# A nanobody against a Bacillaceae Death-on-curing family protein

This site on a Death-on-curing family protein from Bacillaceae presents two kinds of chemistry side by side. A loop displays leucine and phenylalanine side chains among polar backbone groups, while the adjoining helices mix acidic and basic residues. A binder must cover nonpolar surface without stranding polar groups, and any charge it brings may meet both partners and repelling neighbours.

Target sequence: MRYILLHELKAINTLVNRVYTPDKPFGVRDEELLLEAAERPLQSLFGEEAFPTFWLKCAALFSTTLKNRPFYYGNRRTGFAALVLMLHMNGYELTASENEAESFTRYVWTDRPSIGIISEWIEKHAEKREI

Starting nanobody (VHH) sequence: QVQLQESGGGLVQAGESLRLSCAASGGTLSDYNNGWFRQAPGKEREFVASITWDDEIEYAMDFVKGRFTISRDNSKNTLYLQMNSLKPEDTAVYYCAAEEVLSRSGVIPGPIYWGQGTQVTVSS

The two are predicted to dock like this:
Amino acid sequence: MRYILLHELKAINTLVNRVYTPDKPFGVRDEELLLEAAERPLQSLFGEEAFPTFWLKCAALFSTTLKNRPFYYGNRRTGFAALVLMLHMNGYELTASENEAESFTRYVWTDRPSIGIISEWIEKHAEKREI
Amino acid sequence: QVQLQESGGGLVQAGESLRLSCAASGGTLSDYNNGWFRQAPGKEREFVASITWDDEIEYAMDFVKGRFTISRDNSKNTLYLQMNSLKPEDTAVYYCAAEEVLSRSGVIPGPIYWGQGTQVTVSS
Repeated sequence: MRYILLHELKAINTLVNRVYTPDKPFGVRDEELLLEAAERPLQSLFGEEAFPTFWLKCAALFSTTLKNRPFYYGNRRTGFAALVLMLHMNGYELTASENEAESFTRYVWTDRPSIGIISEWIEKHAEKREI
Repeated sequence: QVQLQESGGGLVQAGESLRLSCAASGGTLSDYNNGWFRQAPGKEREFVASITWDDEIEYAMDFVKGRFTISRDNSKNTLYLQMNSLKPEDTAVYYCAAEEVLSRSGVIPGPIYWGQGTQVTVSS
């Protein structure tokens, strides 16, 4: 299983900001909150993994990036792009339409559903890639 | 160090409810990951429910979801387990637990502190 690393989250944010808000300042607003988001999928809880499935790990990364807002700009786009990259790195592709993905991302940003609810949505909208 | 004391156990009939309490001293519960575990005679201690320092809740899915509710009252520094529709299979000693949070990400596991336990007995 491959995870999105701290420096990869930063790189994704730079890329999405270059495309969508090139005139805004780039950078990390809060390094501690960024580290928390990057490491959240590896959280331990009472001697066990807090997020034991791949889907829960994807949801933990996505949710915590949106919740913590570690960048000055592009947090929502960064969180979603990181989710897509994590799926791809592990042999999956997102099957949600652009409209479905946008609506769900906004729902997570605004309403902050549980990581369990987010993981179920991700699993429903991901398929294993064929070679 | 945090110290934990459970209360609210007892003997009840099947279908009844109990609320367990876990009072904490020597530390603030909301700085810890908190949990309820149980141990039936001749069995290993098993997870029942948890609430993290940042308010994420988890239940043991197979036998407690929908009947049990974990909650934390920060003003009273107390953890609760509301147990509804009790069954004889729920008979066990129930333990409150607090896991020290060493980092916000939780990658490094902290020490776990346990209460003494409270007996719950459900008769048919």

Numbering is sequential along each chain and follows no antibody scheme. All structures are computed models, and all binding outcomes are predictions from them rather than measurements.

Initially, binder Asn33, Phe37, Ala97, Glu99 and Ile112 surround target Phe46. In CDR2, binder Asp54 forms salt bridges with target Arg40 and Lys67, while CDR3 residues 104 to 107 run along the target from Glu32 to Ser44. This design is the first running best.

## CDR3 and the target loop

Introducing Ser105Leu into the binder sharply lowers its predicted affinity. Ser105, in CDR3, rests against target Glu39 and hydrogen bonds to it, whereas the leucine variant cannot be placed reliably on the target. Losing the hydroxyl and adding nonpolar bulk beside a carboxylate are both plausible causes. Serine stays.

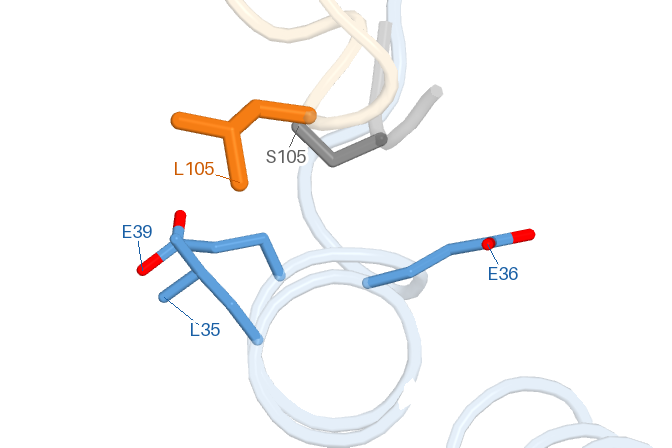
Ser105Leu, with the old side chain in gray, the new one in orange, and target Leu35, Glu36 and Glu39 in blue. Each close-up shows one of several predicted models, with close polar atoms joined by dashes; a bond that most other predictions lack is treated as absent in the text.

For Ala97Val, at the base of CDR3, predicted affinity is improved. Both side chains contact target Phe46, and valine's additional methyl groups probably fill the space beside the ring more completely. Binder Ser50 also comes into contact with Phe46, although binder Asp54 loses its salt bridge to target Arg40. This variant becomes the running best.

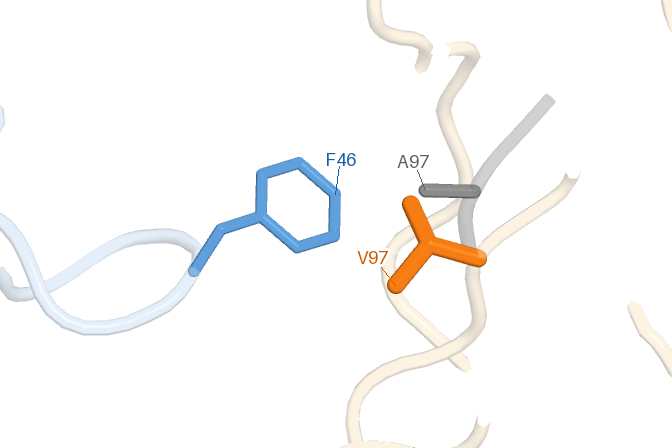
Ala97Val beside target Phe46.

The predicted effect of Asn33Lys on binding, judged against the running best, is a reduction. Lysine keeps this CDR1 position against target Leu45 and Phe46 and adds hydrogen bonds to target Ser44, including its backbone. Binder Asp54 regains target Arg40, but binder Ser50 shifts from Phe46 to Leu45 and binder Glu99 leaves Leu45. The rearranged packing may offset the new bonds, though the contacts give no clear explanation. The mutation is set aside.

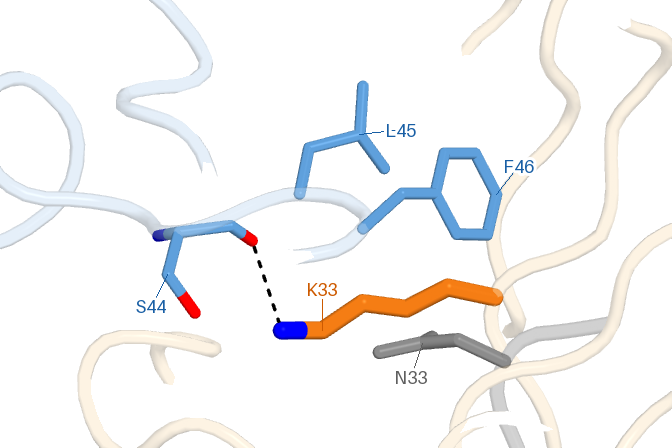
Asn33Lys with target Ser44, Leu45 and Phe46.

Introducing Val107Leu and Pro109Val together into CDR3 greatly lowers the expected affinity. Binder Val107 lies against target Glu39 and Leu42, and Pro109 only grazes target Ser44. The variant yields no dependable model of the complex. A longer side chain might crowd the helix, or removing proline might loosen the loop, but the two effects cannot be separated. Neither mutation is kept.

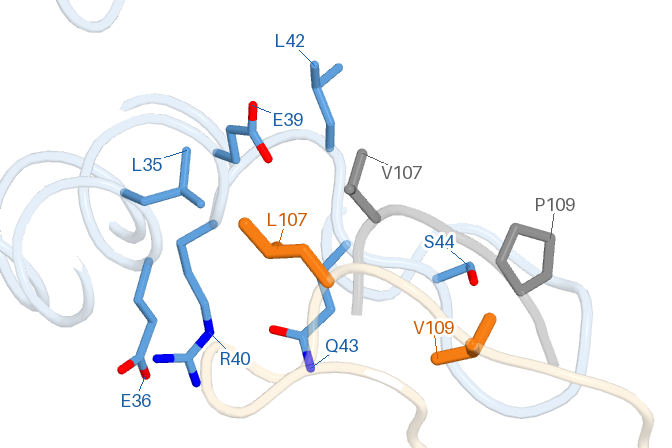
Val107Leu and Pro109Val with target residues including Glu39, Leu42 and Ser44.

## CDR2 and the charged helical surface

With Asp54Tyr in CDR2, modelled affinity is improved. Aspartate sits close to the like charge of target Glu36. Tyrosine removes that charge, lies against target Arg40 and Gln43, hydrogen bonds to Gln43, and bonds through its backbone to target Lys67. Binder Glu56 trades its salt bridge with Lys67 for packing against target Ile115 and a hydrogen bond to that residue's backbone, while the backbone of binder Arg104 gains a bond to Arg40. Relief of repulsion and broader packing probably both contribute. Tyr54 joins Val97 in the running best.

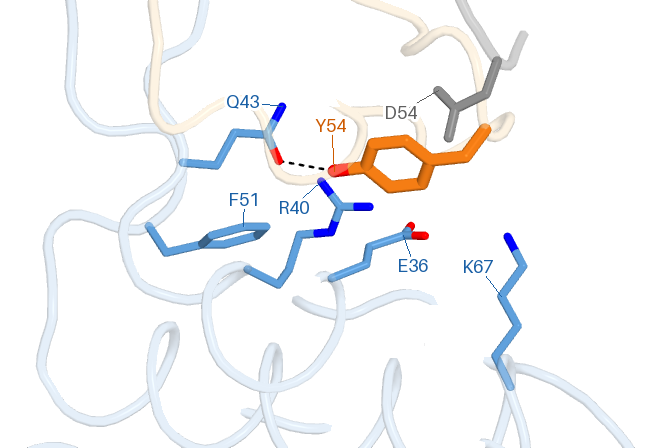
Asp54Tyr among target Glu36, Arg40, Gln43, Phe51 and Lys67.

The computed effect of Trp53Pro with Gly106Asp is a large reduction in binding. Binder Trp53 only skims target Glu36 and Arg40, while Gly106 in CDR3 makes a main-chain hydrogen bond with the backbone of target Ser44. No trustworthy placement emerges for the variant. Adding proline and removing glycine each restrict backbone geometry, so either loop could be distorted. The pair is discarded.

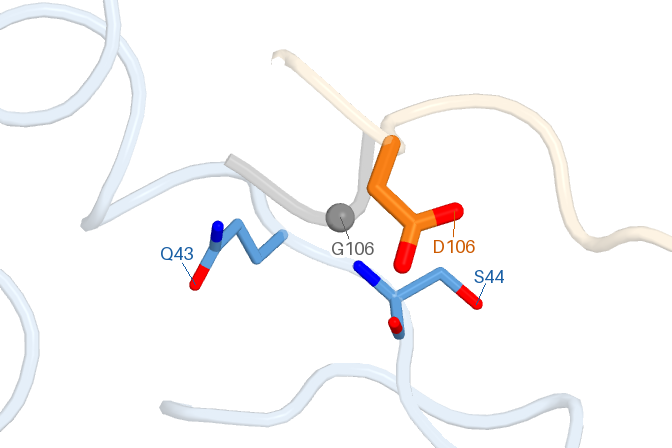
Gly106Asp next to target Gln43 and Ser44.

Introducing Tyr54His and Ser105Asp lowers predicted affinity substantially. Binder Tyr54 engages target Arg40, Gln43 and Lys67, and Ser105 bonds to target Glu39 and, through its backbone, Arg40. With both replaced, the binding geometry is uncertain. Aspartate could repel Glu39 and histidine offers a smaller ring, but neither can be singled out. The running best is unchanged.

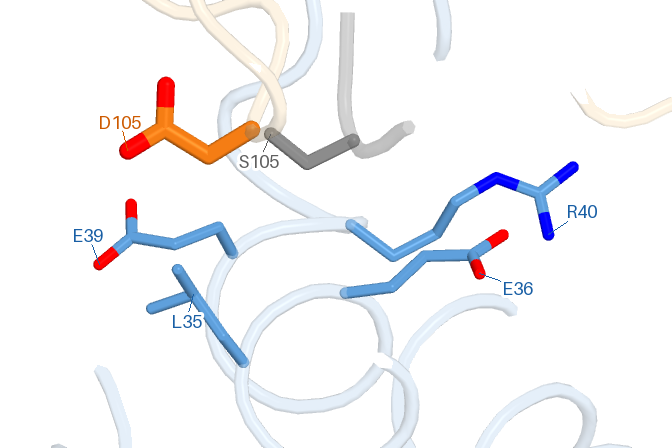
Ser105Asp with target Leu35, Glu36, Glu39 and Arg40.

For Glu56Tyr in CDR2 combined with Pro109Met in CDR3, expected affinity is severely compromised. Tyrosine contacts target Phe51 and Ile115 but lacks glutamate's hydrogen bond to the Ile115 backbone. Methionine, peripheral like the proline, merely brushes target Gln43 and Ser44. Binder Arg104 also loses its packing against target Glu36 and its backbone bond to Arg40. The added aromatic contact apparently does not repay these changes, and both mutations are dropped.

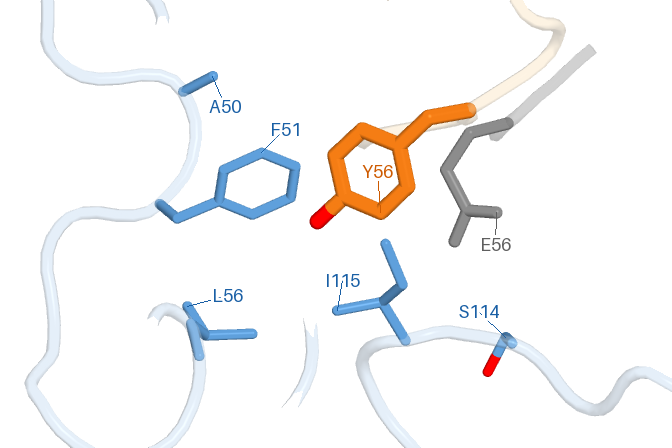
Glu56Tyr with target residues including Phe51, Ser114 and Ile115.

## Target Leu45, Phe46 and their surroundings

The predicted effect of Glu99Leu on binding is a large reduction. Glu99, in CDR3, contacts target Leu45 and Phe46 and hydrogen bonds to the Phe46 backbone. Leucine matches those side chains in character but cannot supply that bond, and the variant has no reliable bound arrangement. This suggests that the nonpolar loop also needs a polar anchor. Glutamate is retained.

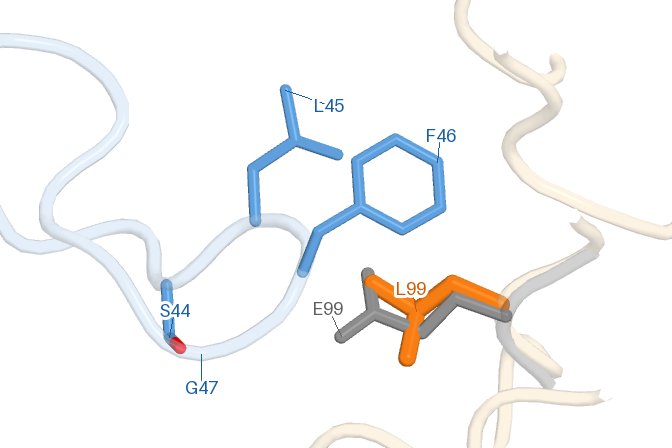
Glu99Leu, laid onto the earlier design's pose, with target Ser44, Leu45, Phe46 and Gly47.

Introducing Asn33His in CDR1 and Thr52Ile in CDR2 markedly lowers computed affinity. Both positions keep their contact with target Leu45, and His33 and binder framework residue Phe47 gain contact with target Phe46. However, binder Glu56 loses its hold on target Ile115, and the bond from the binder Arg104 backbone to target Arg40 disappears. Local packing may come at the expense of fit elsewhere. The pair is not carried forward.

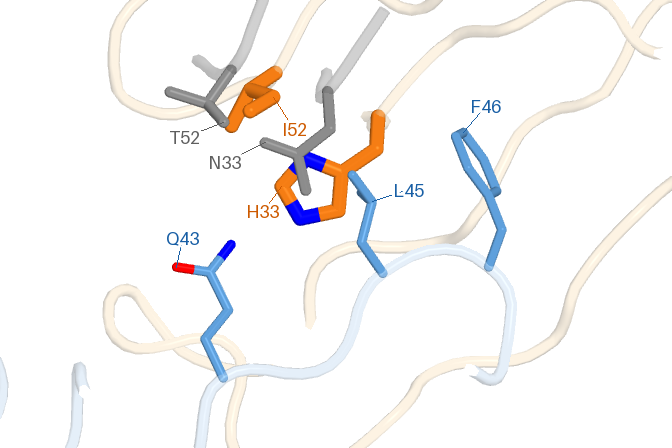
Asn33His and Thr52Ile near target Gln43, Leu45 and Phe46.

With Trp53Tyr in CDR2, predicted affinity is compromised. Tryptophan makes only glancing contact with target Glu36 and Arg40, whereas tyrosine hydrogen bonds to both. Binder Arg104 again loses its backbone bond to Arg40. Bonds to charged groups that water already solvates may bring too little to cover that loss. Tryptophan stays.

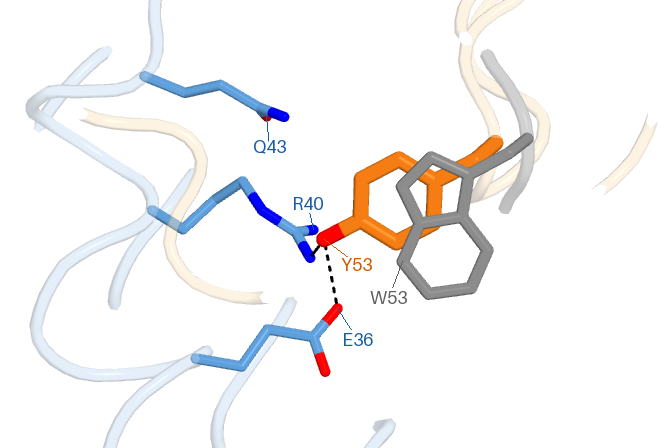
Trp53Tyr facing target Glu36, Arg40 and Gln43.

The modelled effect of Asn33Lys with Glu58Ile on binding, judged against the running best, is an improvement. Where Asn33 touches only target Leu45, lysine also reaches Phe46 and hydrogen bonds to Ser44 and its backbone. In CDR2, Glu58 has no consistent partner, whereas isoleucine settles against target Phe51. Binder Phe47 gains contact with Leu45 and Phe46, and binder Ser50 with Leu45. Binder Thr52 and Glu99 leave Leu45, and Arg104 stops packing against target Glu36.

Asn33Lys alone is unfavourable in the earlier background, so Ile58 may supply the gain, or lysine may work better alongside Ile58 or Tyr54. No variant distinguishes these readings. Both mutations enter the running best.

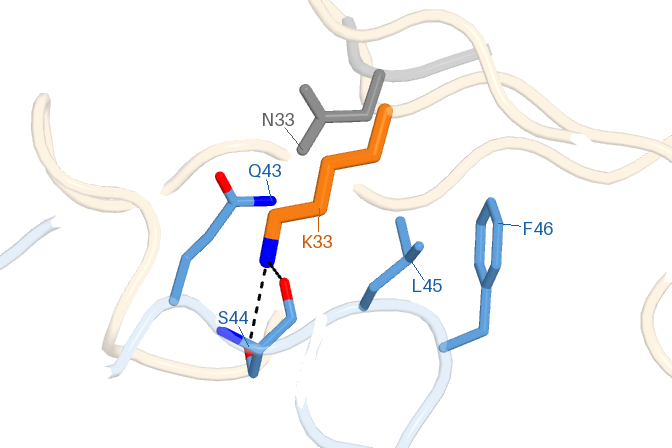
Asn33Lys with target Gln43, Ser44, Leu45 and Phe46.

## The target surface from Glu36 to Ser44

Introducing Ser105Trp into CDR3 steeply lowers predicted affinity. Tryptophan gives up serine's hydrogen bond to target Glu39, lies instead against target Leu35 and Glu36, and bonds through its backbone to Gln43. Binder Ser50 gains contact with target Phe46, and Glu56 a salt bridge with target Arg40, but binder Trp53 and Tyr54 lose their packing against Gln43, and Tyr54 against Arg40 too. As with leucine here, bulk seems a poor substitute for a small hydrogen-bond donor. Serine is kept.

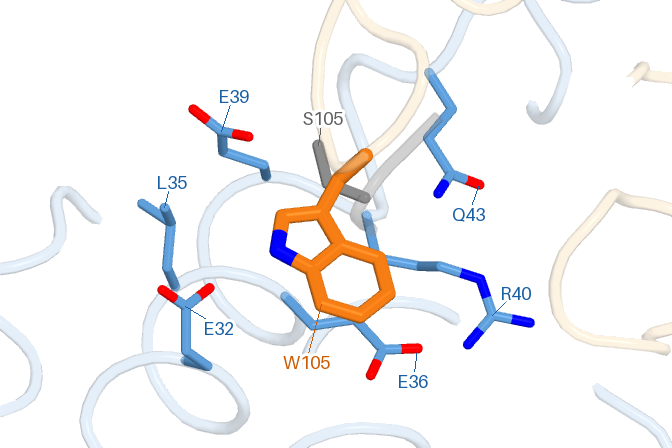
Ser105Trp with target residues including Leu35, Glu36, Glu39 and Gln43.

For Asn34Leu in CDR1 together with Ile108Trp in CDR3, computed affinity is heavily compromised. Position 34 remains at the fringe of target Phe46, and position 108 goes from brushing target Ser44 to having no stable contact. Binder Trp53 also leaves target Gln43. These small changes do not account for so large a decline. Neither mutation is retained.

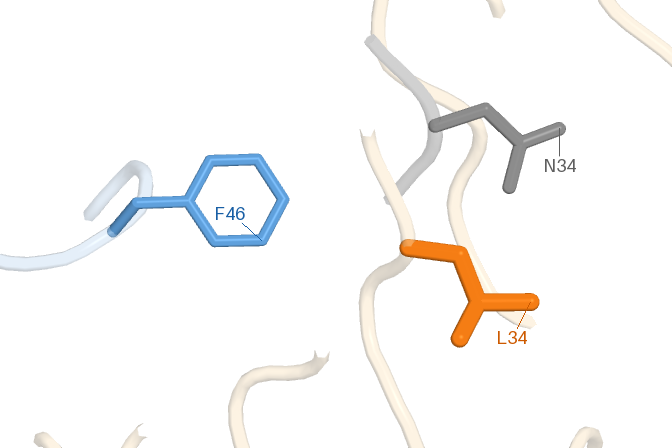
Asn34Leu near target Phe46.

The expected effect of Gly106Asp alone is a reduction in binding. Aspartate preserves this CDR3 position's backbone bonds to target Ser44 and adds packing and a hydrogen bond with target Gln43. Meanwhile, binder Trp53 loses Gln43, and binder Arg104 loses its backbone bond to target Arg40. The new side chain may compete for a residue that CDR2 already uses. Glycine remains.

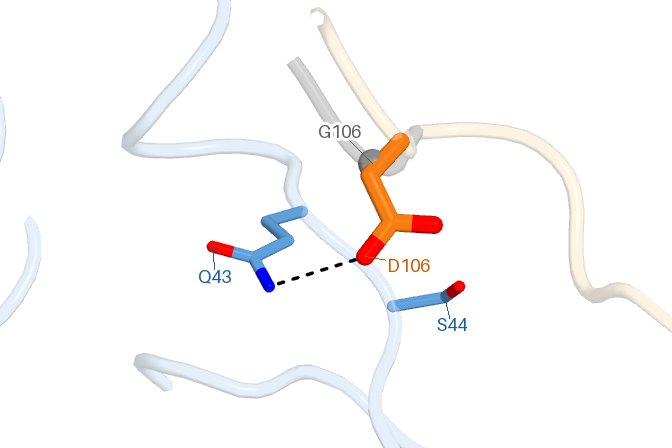
Gly106Asp with target Gln43 and Ser44.

Introducing Tyr54Arg into CDR2 greatly lowers modelled affinity. Arginine exchanges tyrosine's contacts with target Arg40, Gln43 and Lys67 for packing and a salt bridge with target Glu36 and a hydrogen bond to target Asn68. Binder Glu56 pairs with Arg40 but loses its bond to target Ile115, and binder Arg104 gains packing against target Glu32 but loses its bond to Arg40. Charge pairing appears unable to replace the ring's contacts, and tyrosine stays.

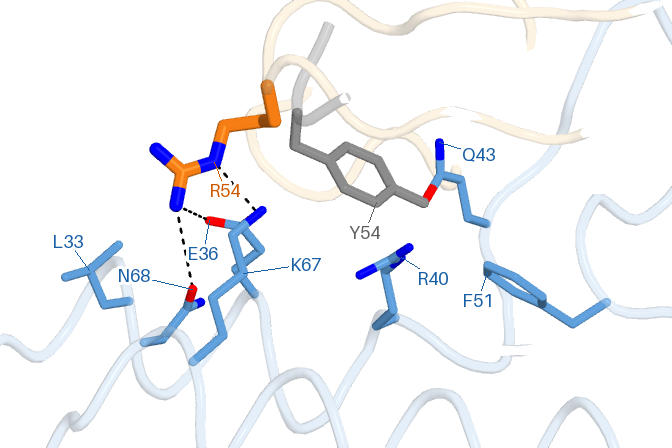
Tyr54Arg among target residues including Glu36, Arg40, Gln43, Lys67 and Asn68.

For Tyr54Asp, which restores the starting residue, predicted affinity is severely compromised. Aspartate forms salt bridges with target Arg40 and Lys67 but again approaches the negative charge of target Glu36. Tyrosine's packing and hydrogen bonds disappear, as does the bond from the binder Arg104 backbone to Arg40. Since either charge fares worse than tyrosine, this mixed patch seems to prefer a large, neutral, polar ring. The running best stands.

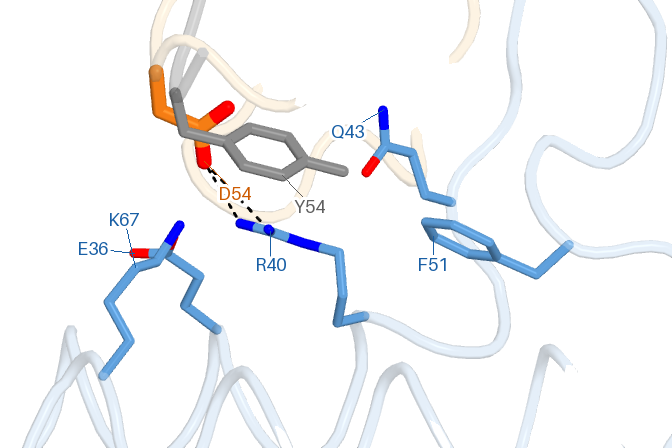
Tyr54Asp among target Glu36, Arg40, Gln43, Phe51 and Lys67.

## The interface as a whole

The best design overall carries Asn33Lys, Asp54Tyr, Glu58Ile and Ala97Val. Its interface is modelled with confidence, and it is predicted to bind far better than the starting nanobody.

Final sequence: QVQLQESGGGLVQAGESLRLSCAASGGTLSDYKNGWFRQAPGKEREFVASITWYDEIIYAMDFVKGRFTISRDNSKNTLYLQMNSLKPEDTAVYYCVAEEVLSRSGVIPGPIYWGQGTQVTVSS

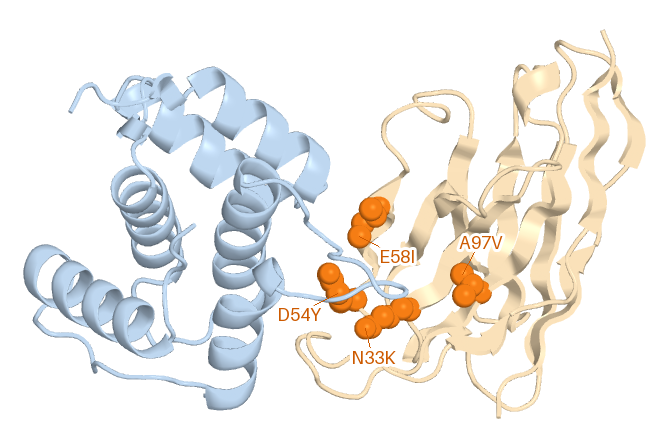
The final complex, with the target in pale blue, the binder in pale orange, and side chains that differ from the start as orange spheres.

The predictions favor enclosing target Leu45 and Phe46 while satisfying the loop's backbone. Binder Phe37, Phe47, Ser50 and Ile112 line this enclosure, with valine preferred to alanine at 97 and Glu99 supplying a polar anchor. Binder Lys33, bonded to target Ser44, and nonpolar Ile58, against target Phe51, are supported only as a pair.

Along the helices, the predictions favor tyrosine at binder position 54, tryptophan at 53, a small hydroxyl side chain at 105 for target Glu39, and glycine at 106 beside target Ser44. Binder Glu56 holds target Ile115, and Val107 covers target Glu39 and Leu42, though neither is tested alone. Binder Arg104 pairs with target Glu32 and Glu36, and many poorer variants lose its backbone bond to target Arg40.

The changes to avoid, on these predictions, are charge at binder position 54, bulk at 105, a purely nonpolar residue at 99, and new contacts that displace the existing ones around target Arg40 and Gln43.